Replacements in an antibody Fv against blr1755

The target was the uncharacterized protein blr1755 from Bradyrhizobium diazoefficiens.

Target sequence: MINLTDSAVNAIKSAISSSERRAGGLRVMIEAGGCNGFKYKMGIADEPKPDDTVIDCDGLKVFVDSKSREHLAGTTIDFVLAPESSGFTFHNPNAATNCSCGKSFG

Starting Fv, numbered sequentially along each chain: VH: QVQLVQSGAEVKKPGASVKVSCKASGYTSTDYVTNWMRQAPGQGLEWMGWILPDKGKPTYADKFQGRVTFTLDTSISTAYMELSRLRSDDTAVYYCARFHIRYVDDNYWGQGTLVTVSS VL: DVVMTQSPLSLPVTLGQPASISCRSSQSVVDDLGVIILHWYLQKPGQSPQLLIYLISERASGVPDRFSGSGSGTDFTLKISRVEAEDVGVYYCMQQRGALITFGQGTKLEIK

Predicted starting complex, target first:
């Protein structure tokens, strides 16, 4: 199961409320690419795709892409405001390596 | 409840340095960043930079790069800001503030330290 | 560098009337989700600044609901629905972009 910290949930809710787009929740997936062969992808979505796993995180609906689900299992999404890193970071126990930016893995 | 207590007011001559201290009650967690701001008389807030306690690596605003140094002494929960080659336009109240890296509502400011630079 | 421009810089208001303060950023947000790290602070006379609103619209603990924040893109607004005497002071917007923090010039709110 994918986890979001309270900080990440609050940041995503803020982005949704300041957006003019209609939003049902956050969709999360992985794609080939990035410095280590995979990268995380997130976006605001109106509704889940038919095969998405739907999770509720403090009233935020999270749609996990079915093809990505096994790779994302146990991943924690955090939102951090620090001097060398600010924004969303991903901590994935399934990763052999992580990019220093926290947005890709191998 | 966290409080930040800063050192007392200072009067300095142009060309000197000043070192302002900022002591947190209790031990400071690595989840807080110490920020330094200043406010010249009758003017607005100006961010000088910040330092993360875990690595002690500071970031300085461009205007202050080369003149300011931030340090931490975690054994006494105290941050320091040293500003060198002082000029009269460095006269200001200097603030430290502790911002949580995740929870923005968890932030604390020192009482301010007046530094006066006069010949 | 990001420049934060506030207007007005001076805001005299009659007690009980609404007030509105504008803040404009010179740069828009560039990430996929569009999270904007934009906060509002109040500095009451003789005091250190205090957080009012964070992440555009979230009220800090203990802040009355007559304070609200809104905005998107590069334009942000702080509103006070009914000004009270304790609201006097200087209001600052603050944006974080990357490792850098920038304050607006401040808006001095006074009771006329």
């Amino acid at each position: 199961m994918i986890n979001l910290t309270d900080s990440a949930v609050n940041a995503i809710k803020s982005a949704i409320s300041s957006s003019e787009r209609r939003a049902g929740g956050l969709r999360v997936m992985i794609e080939a690419g990035g410095c280590n062969g995979f990268k995380y992808k997130m976006g605001i979505a109106d509704e889940p795709k038919p095969d998405d796993t739907v999770i509720d995180c403090d009233g935020l609906k999270v749609f996990v892409d079915s093809k990505s689900r096994e790779h994302l299992a146990g991943t924690t999404i955090d939102f951090v405001l620090a001097p060398e890193s600010s924004g969303f970071t991903f901590h994935n126990p399934n990763a052999a390596t992580n990019c220093s930016c926290g947005k890709s893995f191998g | 409840q966290v409080q930040l207590v800063q050192s007392g007011a200072e009067v300095k001559k142009p060309g000197a340095s000043v070192k302002v201290s900022c002591k947190a009650s209790g031990y400071t967690s690595t989840d807080y960043v110490t920020n330094w701001m200043r406010q010249a008389p009758g003017q607005g807030l100006e961010w000088m930079g910040w330092i993360l306690p875990d690595k002690g690596k500071p970031t300085y605003a461009d205007k202050f790069q080369g003149r300011v140094t931030f340090t931490l002494d975690t054994s006494i929960s105290t941050a320091y800001m040293e500003l060198s080659r002082l000029r009269s336009d460095d006269t200001a109240v200097y603030y430290c503030a502790r911002f949580h890296i995740r929870y923005v509502d968890d932030n604390y400011w020192g009482q301010g330290t007046l530094v006066t630079v006069s010949s | 560098d990001v420049v934060m421009t506030q207007s007005p810089l001076s805001l005299p208001v009659t007690l009980g009337q609404p007030a509105s303060i504008s803040c404009r950023s010179s740069q828009s947000v560039v990430d996929d989700l569009g999270v904007i790290i934009l906060h509002w602070y109040l500095q009451k006379p003789g005091q250190s600044p205090q957080l009012l609103i964070y992440l555009i619209s979230e009220r800090a603990s203990g802040v009355p609901d007559r304070f609200s924040g809104s905005g998107s893109g590069t334009d942000f607004t702080l509103k006070i629905s009914r000004v009270e005497a304790e609201d006097v002071g200087v209001y600052y917007c603050m944006q974080q972009r990357g490792a850098l923090i920038t304050f607006g010039q401040g808006t001095k709110l006074e009771i006329k």

Every structure and binding outcome here was predicted by computer, and none was measured.

The first mutant, light Gly34Leu, was by the model about as likely to bind as the starting design, which remained the reference. In CDR-L1, glycine had made no steady contact, whereas leucine reached target Ile12, Ala15, Gly43 and Ile44. Its neighbour, light Leu33, lost target Leu26 and Gly43, so the gain may have been largely a trade.

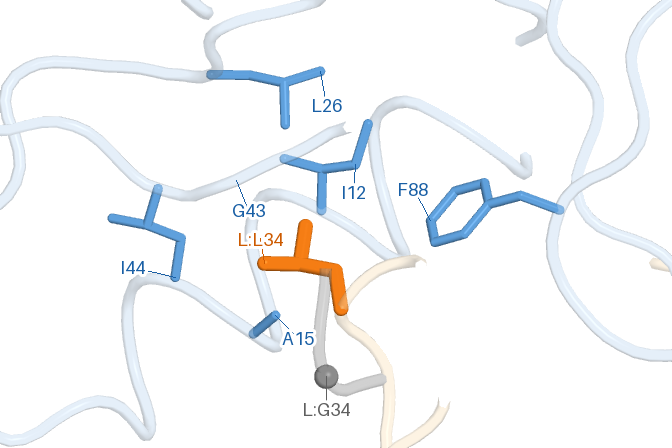
Light Gly34Leu near target Ile12, Ala15, Gly43 and Ile44, with the old binder laid onto the new pose, the old side chain gray, the new one orange and the target blue. Dashes in these pictures mark polar contacts in a single prediction; the text counts only contacts that most of the models share.

Heavy Trp50Tyr left the modelled chance of binding about the same and was not kept. The CDR-H2 tryptophan had covered target Ala82 and Pro83, and the smaller ring held only Pro83. The contact with Ala82 appeared dispensable.

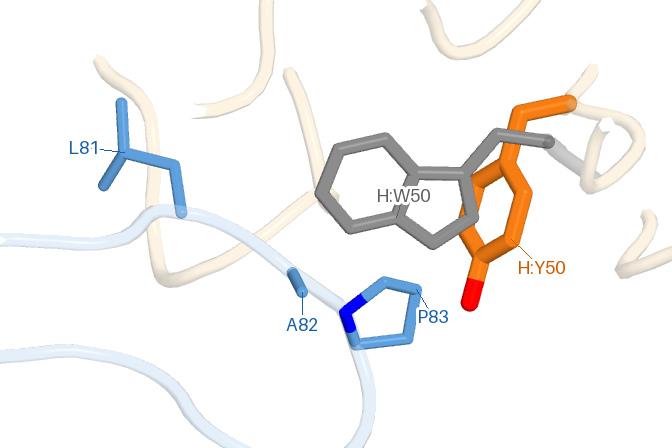
Heavy Trp50Tyr beside target Leu81, Ala82 and Pro83.

With heavy Ile101Val, predicted binding was no more or less likely, and the reference stood. In CDR-H3, valine still rested against target Val80, added Ala82 and preserved the main-chain hydrogen bond with target Leu81. Both side chains are β-branched and hydrophobic, which probably made them interchangeable.

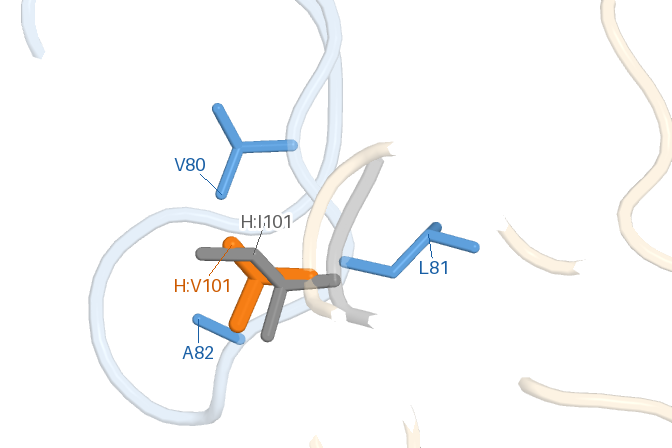
Heavy Ile101Val with target Val80, Leu81 and Ala82.

Light Ile37Leu with light Ala99Glu made little difference to the prediction, and neither was retained. Leucine in CDR-L1 met target Phe79 and Leu81, as isoleucine had. In CDR-L3, glutamate gave up alanine's contact with target Pro83 and only grazed Ser86, finding no partner for its charge.

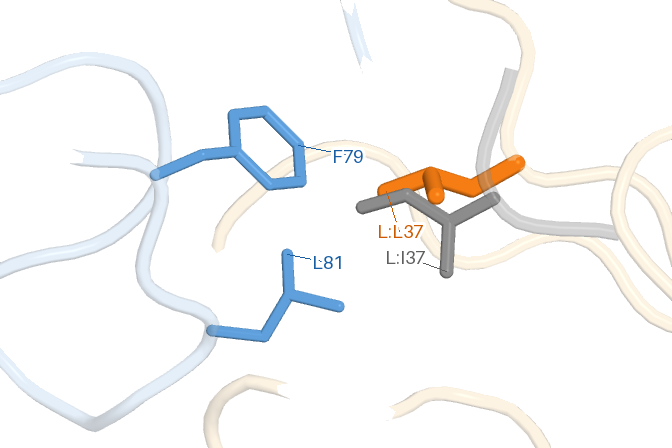
Light Ile37Leu beside target Phe79 and Leu81.

Heavy Val33Phe with light Gly98Arg was less likely to bind, by the model, and was dropped. The CDR-H1 phenylalanine extended valine's contact with target Pro83 to Leu81 and Ala82, while the CDR-L3 arginine, like glycine, hardly reached target Ser86. Heavy Trp50 lost target Ala82, and heavy Ile101 lost target Val80. Either larger side chain could have disturbed the fit.

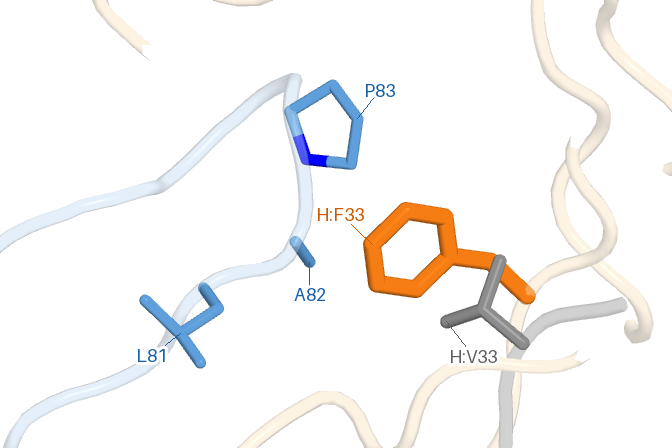
Heavy Val33Phe with target Leu81, Ala82 and Pro83.

Light Gln96Ile came out about level with the reference in the model and was set aside. The CDR-L3 glutamine had skimmed target Leu81 and Ser86, and isoleucine settled against Leu81, a reasonable hydrophobic match. Losses elsewhere, including the backbone hydrogen bond from light Leu55 to target Ser14, may have offset this.

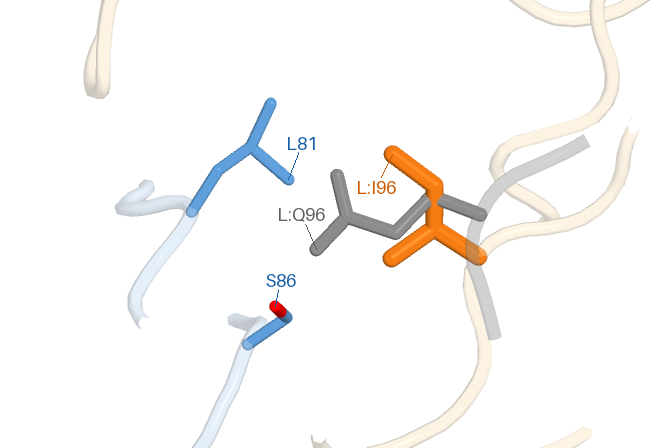
Light Gln96Ile near target Leu81 and Ser86.

Combining heavy Arg102Phe with light Ser57Asn made predicted binding far less likely, and the pair was discarded. The CDR-H3 arginine had formed a salt bridge with target Asp78, lain against Ser7 and Val80, and hydrogen-bonded to Ser7 through its backbone. The CDR-L2 serine had only brushed target Ser17. The mutant could not be placed reliably; losing arginine seemed the likelier cause, though this pair could not establish it.

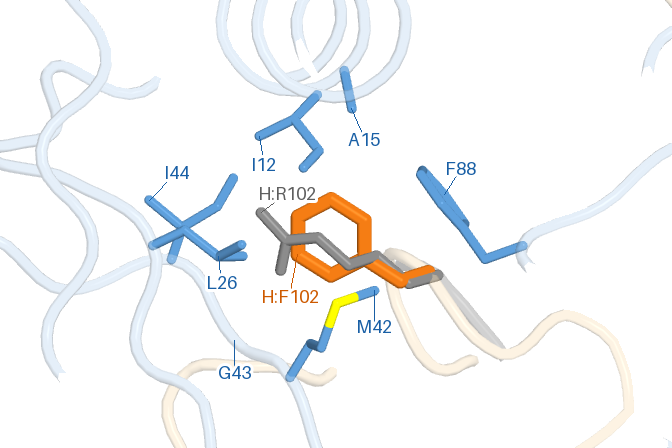
Heavy Arg102Phe, with the old binder laid onto the new pose, and target Ile12, Ala15, Met42, Ile44 and Phe88.

Heavy Val33Phe with heavy Ile101Ser was predicted to be about as likely to bind as the reference, which stayed. Phenylalanine covered target Ala82 as well as Pro83. Serine lost isoleucine's contact with target Val80 but kept the main-chain bond to Leu81, suggesting that the backbone mattered most there. The result also cast suspicion on light Gly98Arg in the earlier pair, without isolating it.

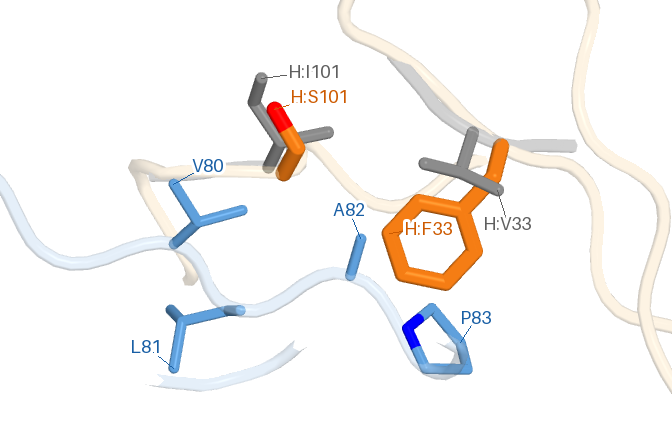
Heavy Ile101Ser and heavy Val33Phe along target Val80, Leu81, Ala82 and Pro83.

Heavy Arg102Glu was far less likely to bind, by the model, and was rejected. No dependable complex emerged. The replacement put a negative charge where arginine had paired with target Asp78, plausibly turning attraction into repulsion. A change at this position alone was enough for a large loss.

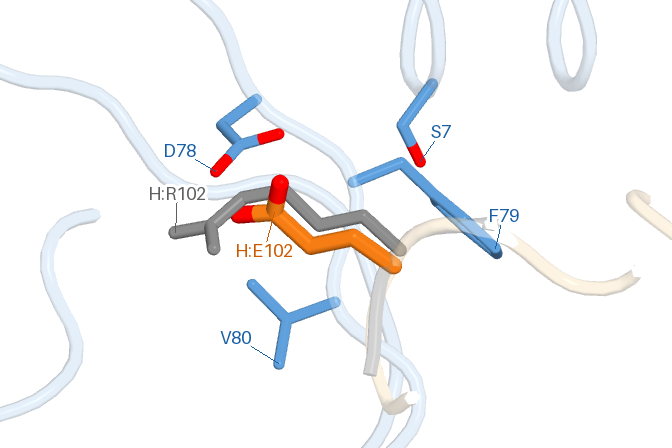
Heavy Arg102Glu with target Ser7, Asp78, Phe79 and Val80.

For heavy Ile101Arg with light Leu55Ser, the computed likelihood of binding fell sharply, and neither was kept. Isoleucine had lain along target Val80 and Leu81, and the CDR-L2 leucine's backbone had bonded to target Ser14. A long, charged arginine might have crowded the target strand, but without a trustworthy pose the two effects could not be separated.

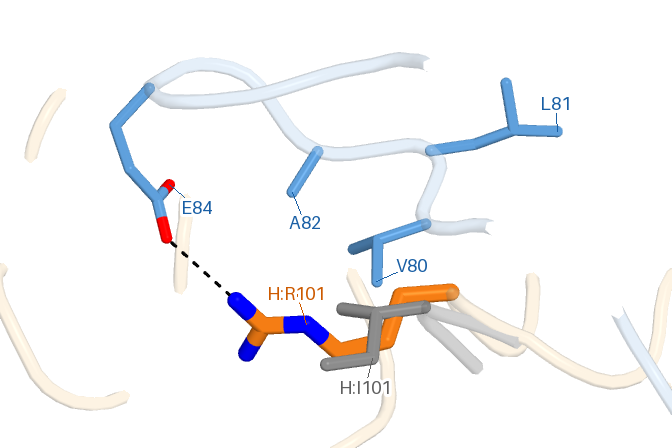
Heavy Ile101Arg with target Val80, Leu81, Ala82 and Glu84.

Light Ile37Leu with light Gly98Gln left the predicted odds essentially unchanged, so the starting design was still the reference. Leucine again preserved the contacts with target Phe79 and Leu81. Glutamine only skirted target Pro83 and Ser86, suggesting that light position 98 could accept a side chain but had little to offer it.

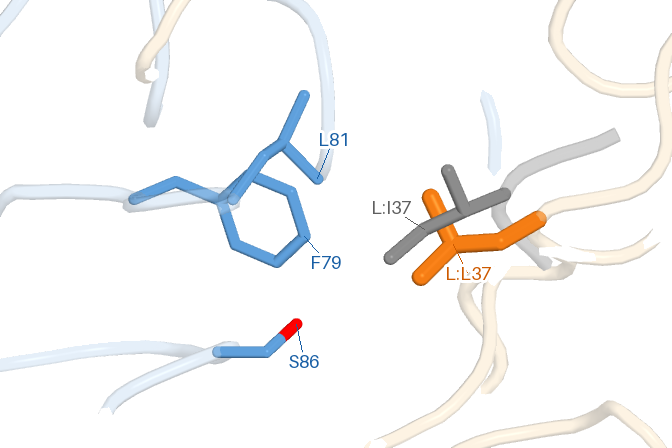
Light Ile37Leu with target Phe79, Leu81 and Ser86.

The mutant carrying light Leu33Phe and light Ile56Leu was more likely to bind, by the model, and became the reference. In CDR-L1, leucine had touched target Leu26, Met42, Gly43 and Phe88. Phenylalanine kept Met42 and Phe88 and exchanged the others for Lys41, Phe90 and Lys103. An aromatic ring suits such methionine and phenylalanine neighbours. Light residue 56, in CDR-L2, stayed at the fringe of target Ser18, but nearby light Leu55 gained target Phe79 and light Glu58 hydrogen-bonded to target Ser14. Either replacement could therefore have contributed.

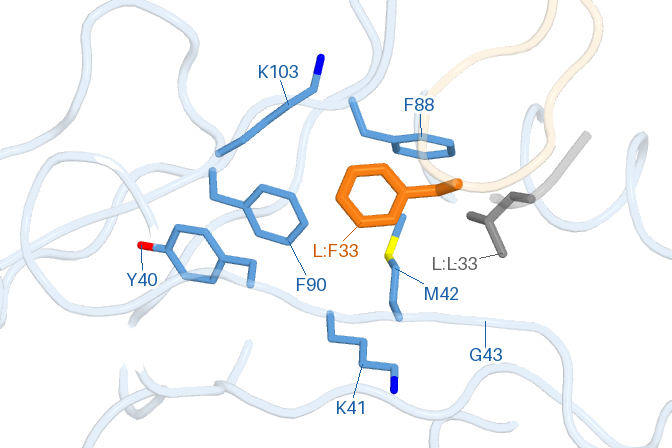
Light Leu33Phe among target Lys41, Met42, Phe88, Phe90 and Lys103.

Heavy Arg102Tyr with light Ile101Tyr was predicted to be far less likely to bind than the new reference and was dropped. Its placement on the target was uncertain. Light Ile101, in CDR-L3, had no steady contact to lose, whereas heavy Arg102 still paired with target Asp78, again pointing tentatively to the arginine.

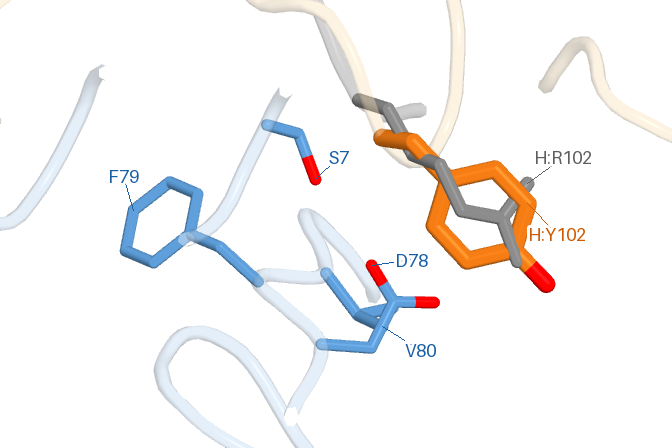
Heavy Arg102Tyr with target Ser7, Asp78, Phe79 and Val80.

Heavy Arg102Ser with light Arg97Ile left binding about as likely in the model and was not adopted. The pose shifted, and serine hydrogen-bonded to target Asp78 in place of the salt bridge, while its backbone bonded to target Ser7. In CDR-L3, isoleucine made no steady contact but removed a positive charge close to target Lys103. A small polar residue may thus have stood in for heavy Arg102, or relief of that repulsion may have hidden a cost.

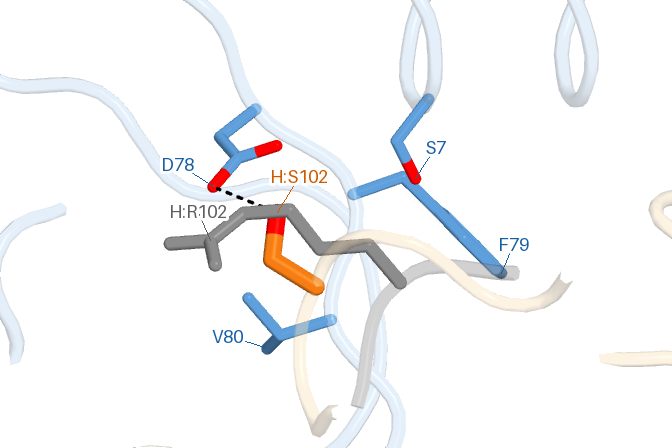
Heavy Arg102Ser with target Ser7, Asp78, Phe79 and Val80.

Pairing heavy Arg102Tyr with light Asp31Asn made binding much less likely, by the model, and the reference held. The salt bridge to target Asp78 was no longer possible. Light Asp31, in CDR-L1, had hydrogen-bonded to the backbone of target Phe88, but the structure was too uncertain to show whether asparagine could do the same.

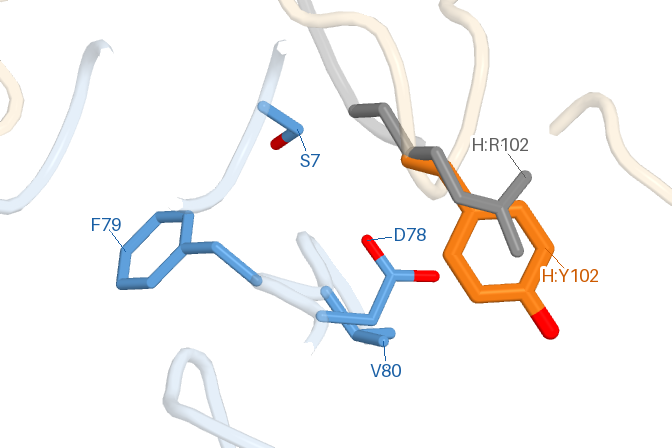
Heavy Arg102Tyr shown with target Ser7 and Asp78 through Val80.

Heavy Trp50Phe with heavy Arg102Trp was far less likely to bind in the prediction and was discarded. No convincing pose showed what became of the old contacts, heavy Trp50's with target Ala82 and Pro83 and the arginine's with target Ser7 and Asp78. A smaller ring had been tolerated at heavy 50, while every aromatic tried at heavy 102 accompanied a large loss, making the latter the likelier cause.

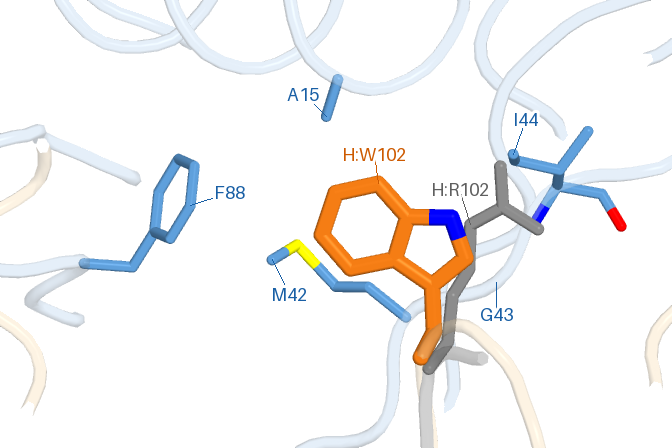
Heavy Arg102Trp, with the old binder laid onto the new pose, and target Ala15, Met42, Gly43, Ile44 and Phe88.

Light Ser57Pro made binding more likely, by the model, and was carried into the reference. Serine had scarcely reached Ser18 on the target helix, whereas proline sat against it. The ring offers a compact nonpolar surface and restricts the backbone, which may have steadied CDR-L2. The gain came although light Glu58 lost its hydrogen bond to target Ser14 and light Phe33 lost target Lys41.

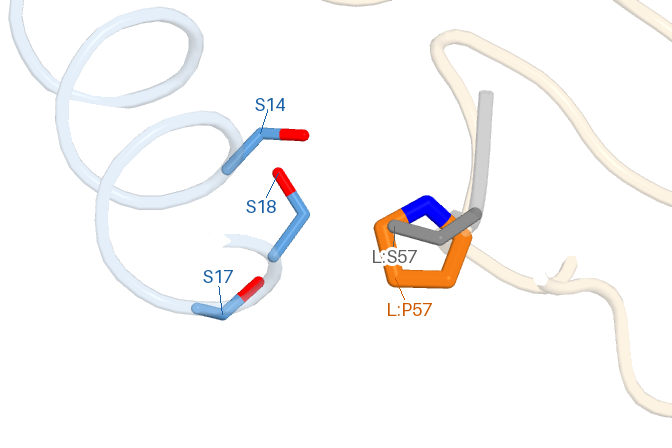
Light Ser57Pro beside target Ser14, Ser17 and Ser18.

With heavy Leu52Tyr and light Glu58Asn, the model found binding slightly more likely, and both joined the reference. In CDR-H2, tyrosine lay against target Pro83, which leucine had only grazed; aromatic rings often stack well on proline. Asparagine largely withdrew from glutamate's contact with target Ser14, while target Ser18 gained a contact with light Ile36 and a hydrogen bond from the backbone of light Leu56. The small gain could have come from either site.

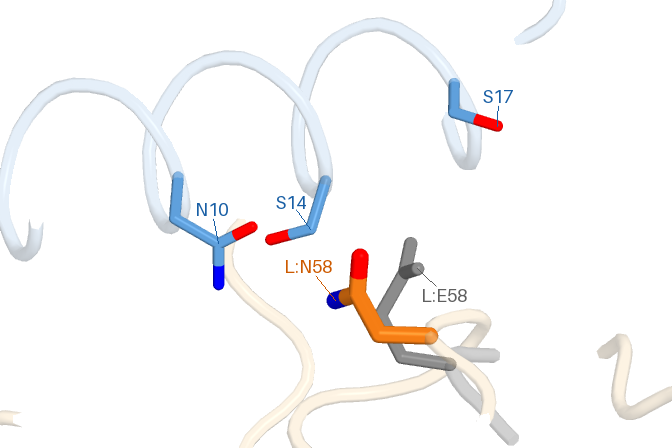
Light Glu58Asn near target Asn10, Ser14 and Ser17.

Heavy Val104Pro did not appreciably move the predicted chance of binding and was left out. The CDR-H3 valine had leaned on target Leu81, which proline hardly met, and heavy Ile101 lost target Val80. The contacts did not explain why these losses cost so little.

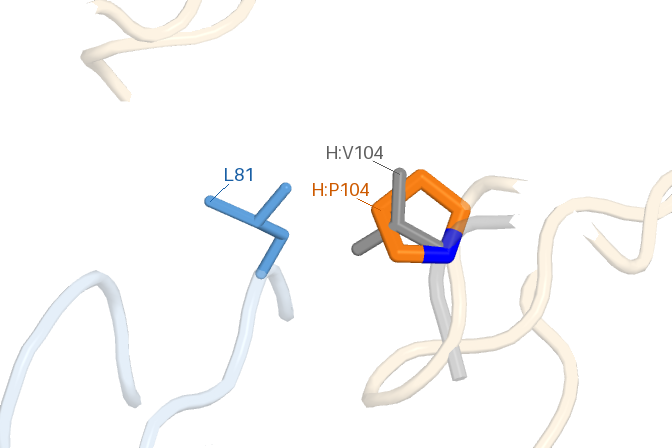
Heavy Val104Pro beside target Leu81.

The best design carried heavy Leu52Tyr and light Leu33Phe, Ile56Leu, Ser57Pro and Glu58Asn. By the model, it was far more likely to bind than the start, and its interface was predicted with moderate confidence.

Final sequence: VH: QVQLVQSGAEVKKPGASVKVSCKASGYTSTDYVTNWMRQAPGQGLEWMGWIYPDKGKPTYADKFQGRVTFTLDTSISTAYMELSRLRSDDTAVYYCARFHIRYVDDNYWGQGTLVTVSS VL: DVVMTQSPLSLPVTLGQPASISCRSSQSVVDDFGVIILHWYLQKPGQSPQLLIYLLPNRASGVPDRFSGSGSGTDFTLKISRVEAEDVGVYYCMQQRGALITFGQGTKLEIK

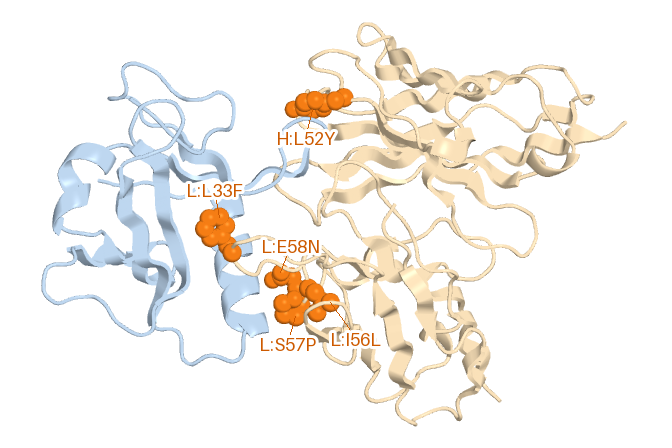
The whole final complex, with the target pale blue, the binder pale orange and the side chains that differ from the start as orange spheres.

The predictions favored a binder whose CDR-H3 followed the target strand from Asp78 to Ala82. Heavy 102 suited arginine, paired with target Asp78; serine was tolerated in one double mutant with a shifted pose. Heavy 101 supplied a main-chain bond to target Leu81 and accepted isoleucine, valine or, in a pair, serine. Aromatic rings at heavy 50 and 52 suited target Pro83.

In the light chain, the predictions favored hydrophobic CDR-L1 residues: phenylalanine at 33 against target Met42 and Phe88, though it was never tested alone, valine at 35 against target Ala11, Phe79 and Phe88, and isoleucine or leucine at 37 against target Leu81. Proline at light 57, ultimately resting on Ser17 of the target helix, was the only replacement predicted to help on its own. Extra hydrophobic contact at light 34 or 96 brought no net gain. The predictions argued for avoiding glutamate or aromatic residues at heavy 102 and, less certainly, arginine at heavy 101 or light 98 and serine at light 55.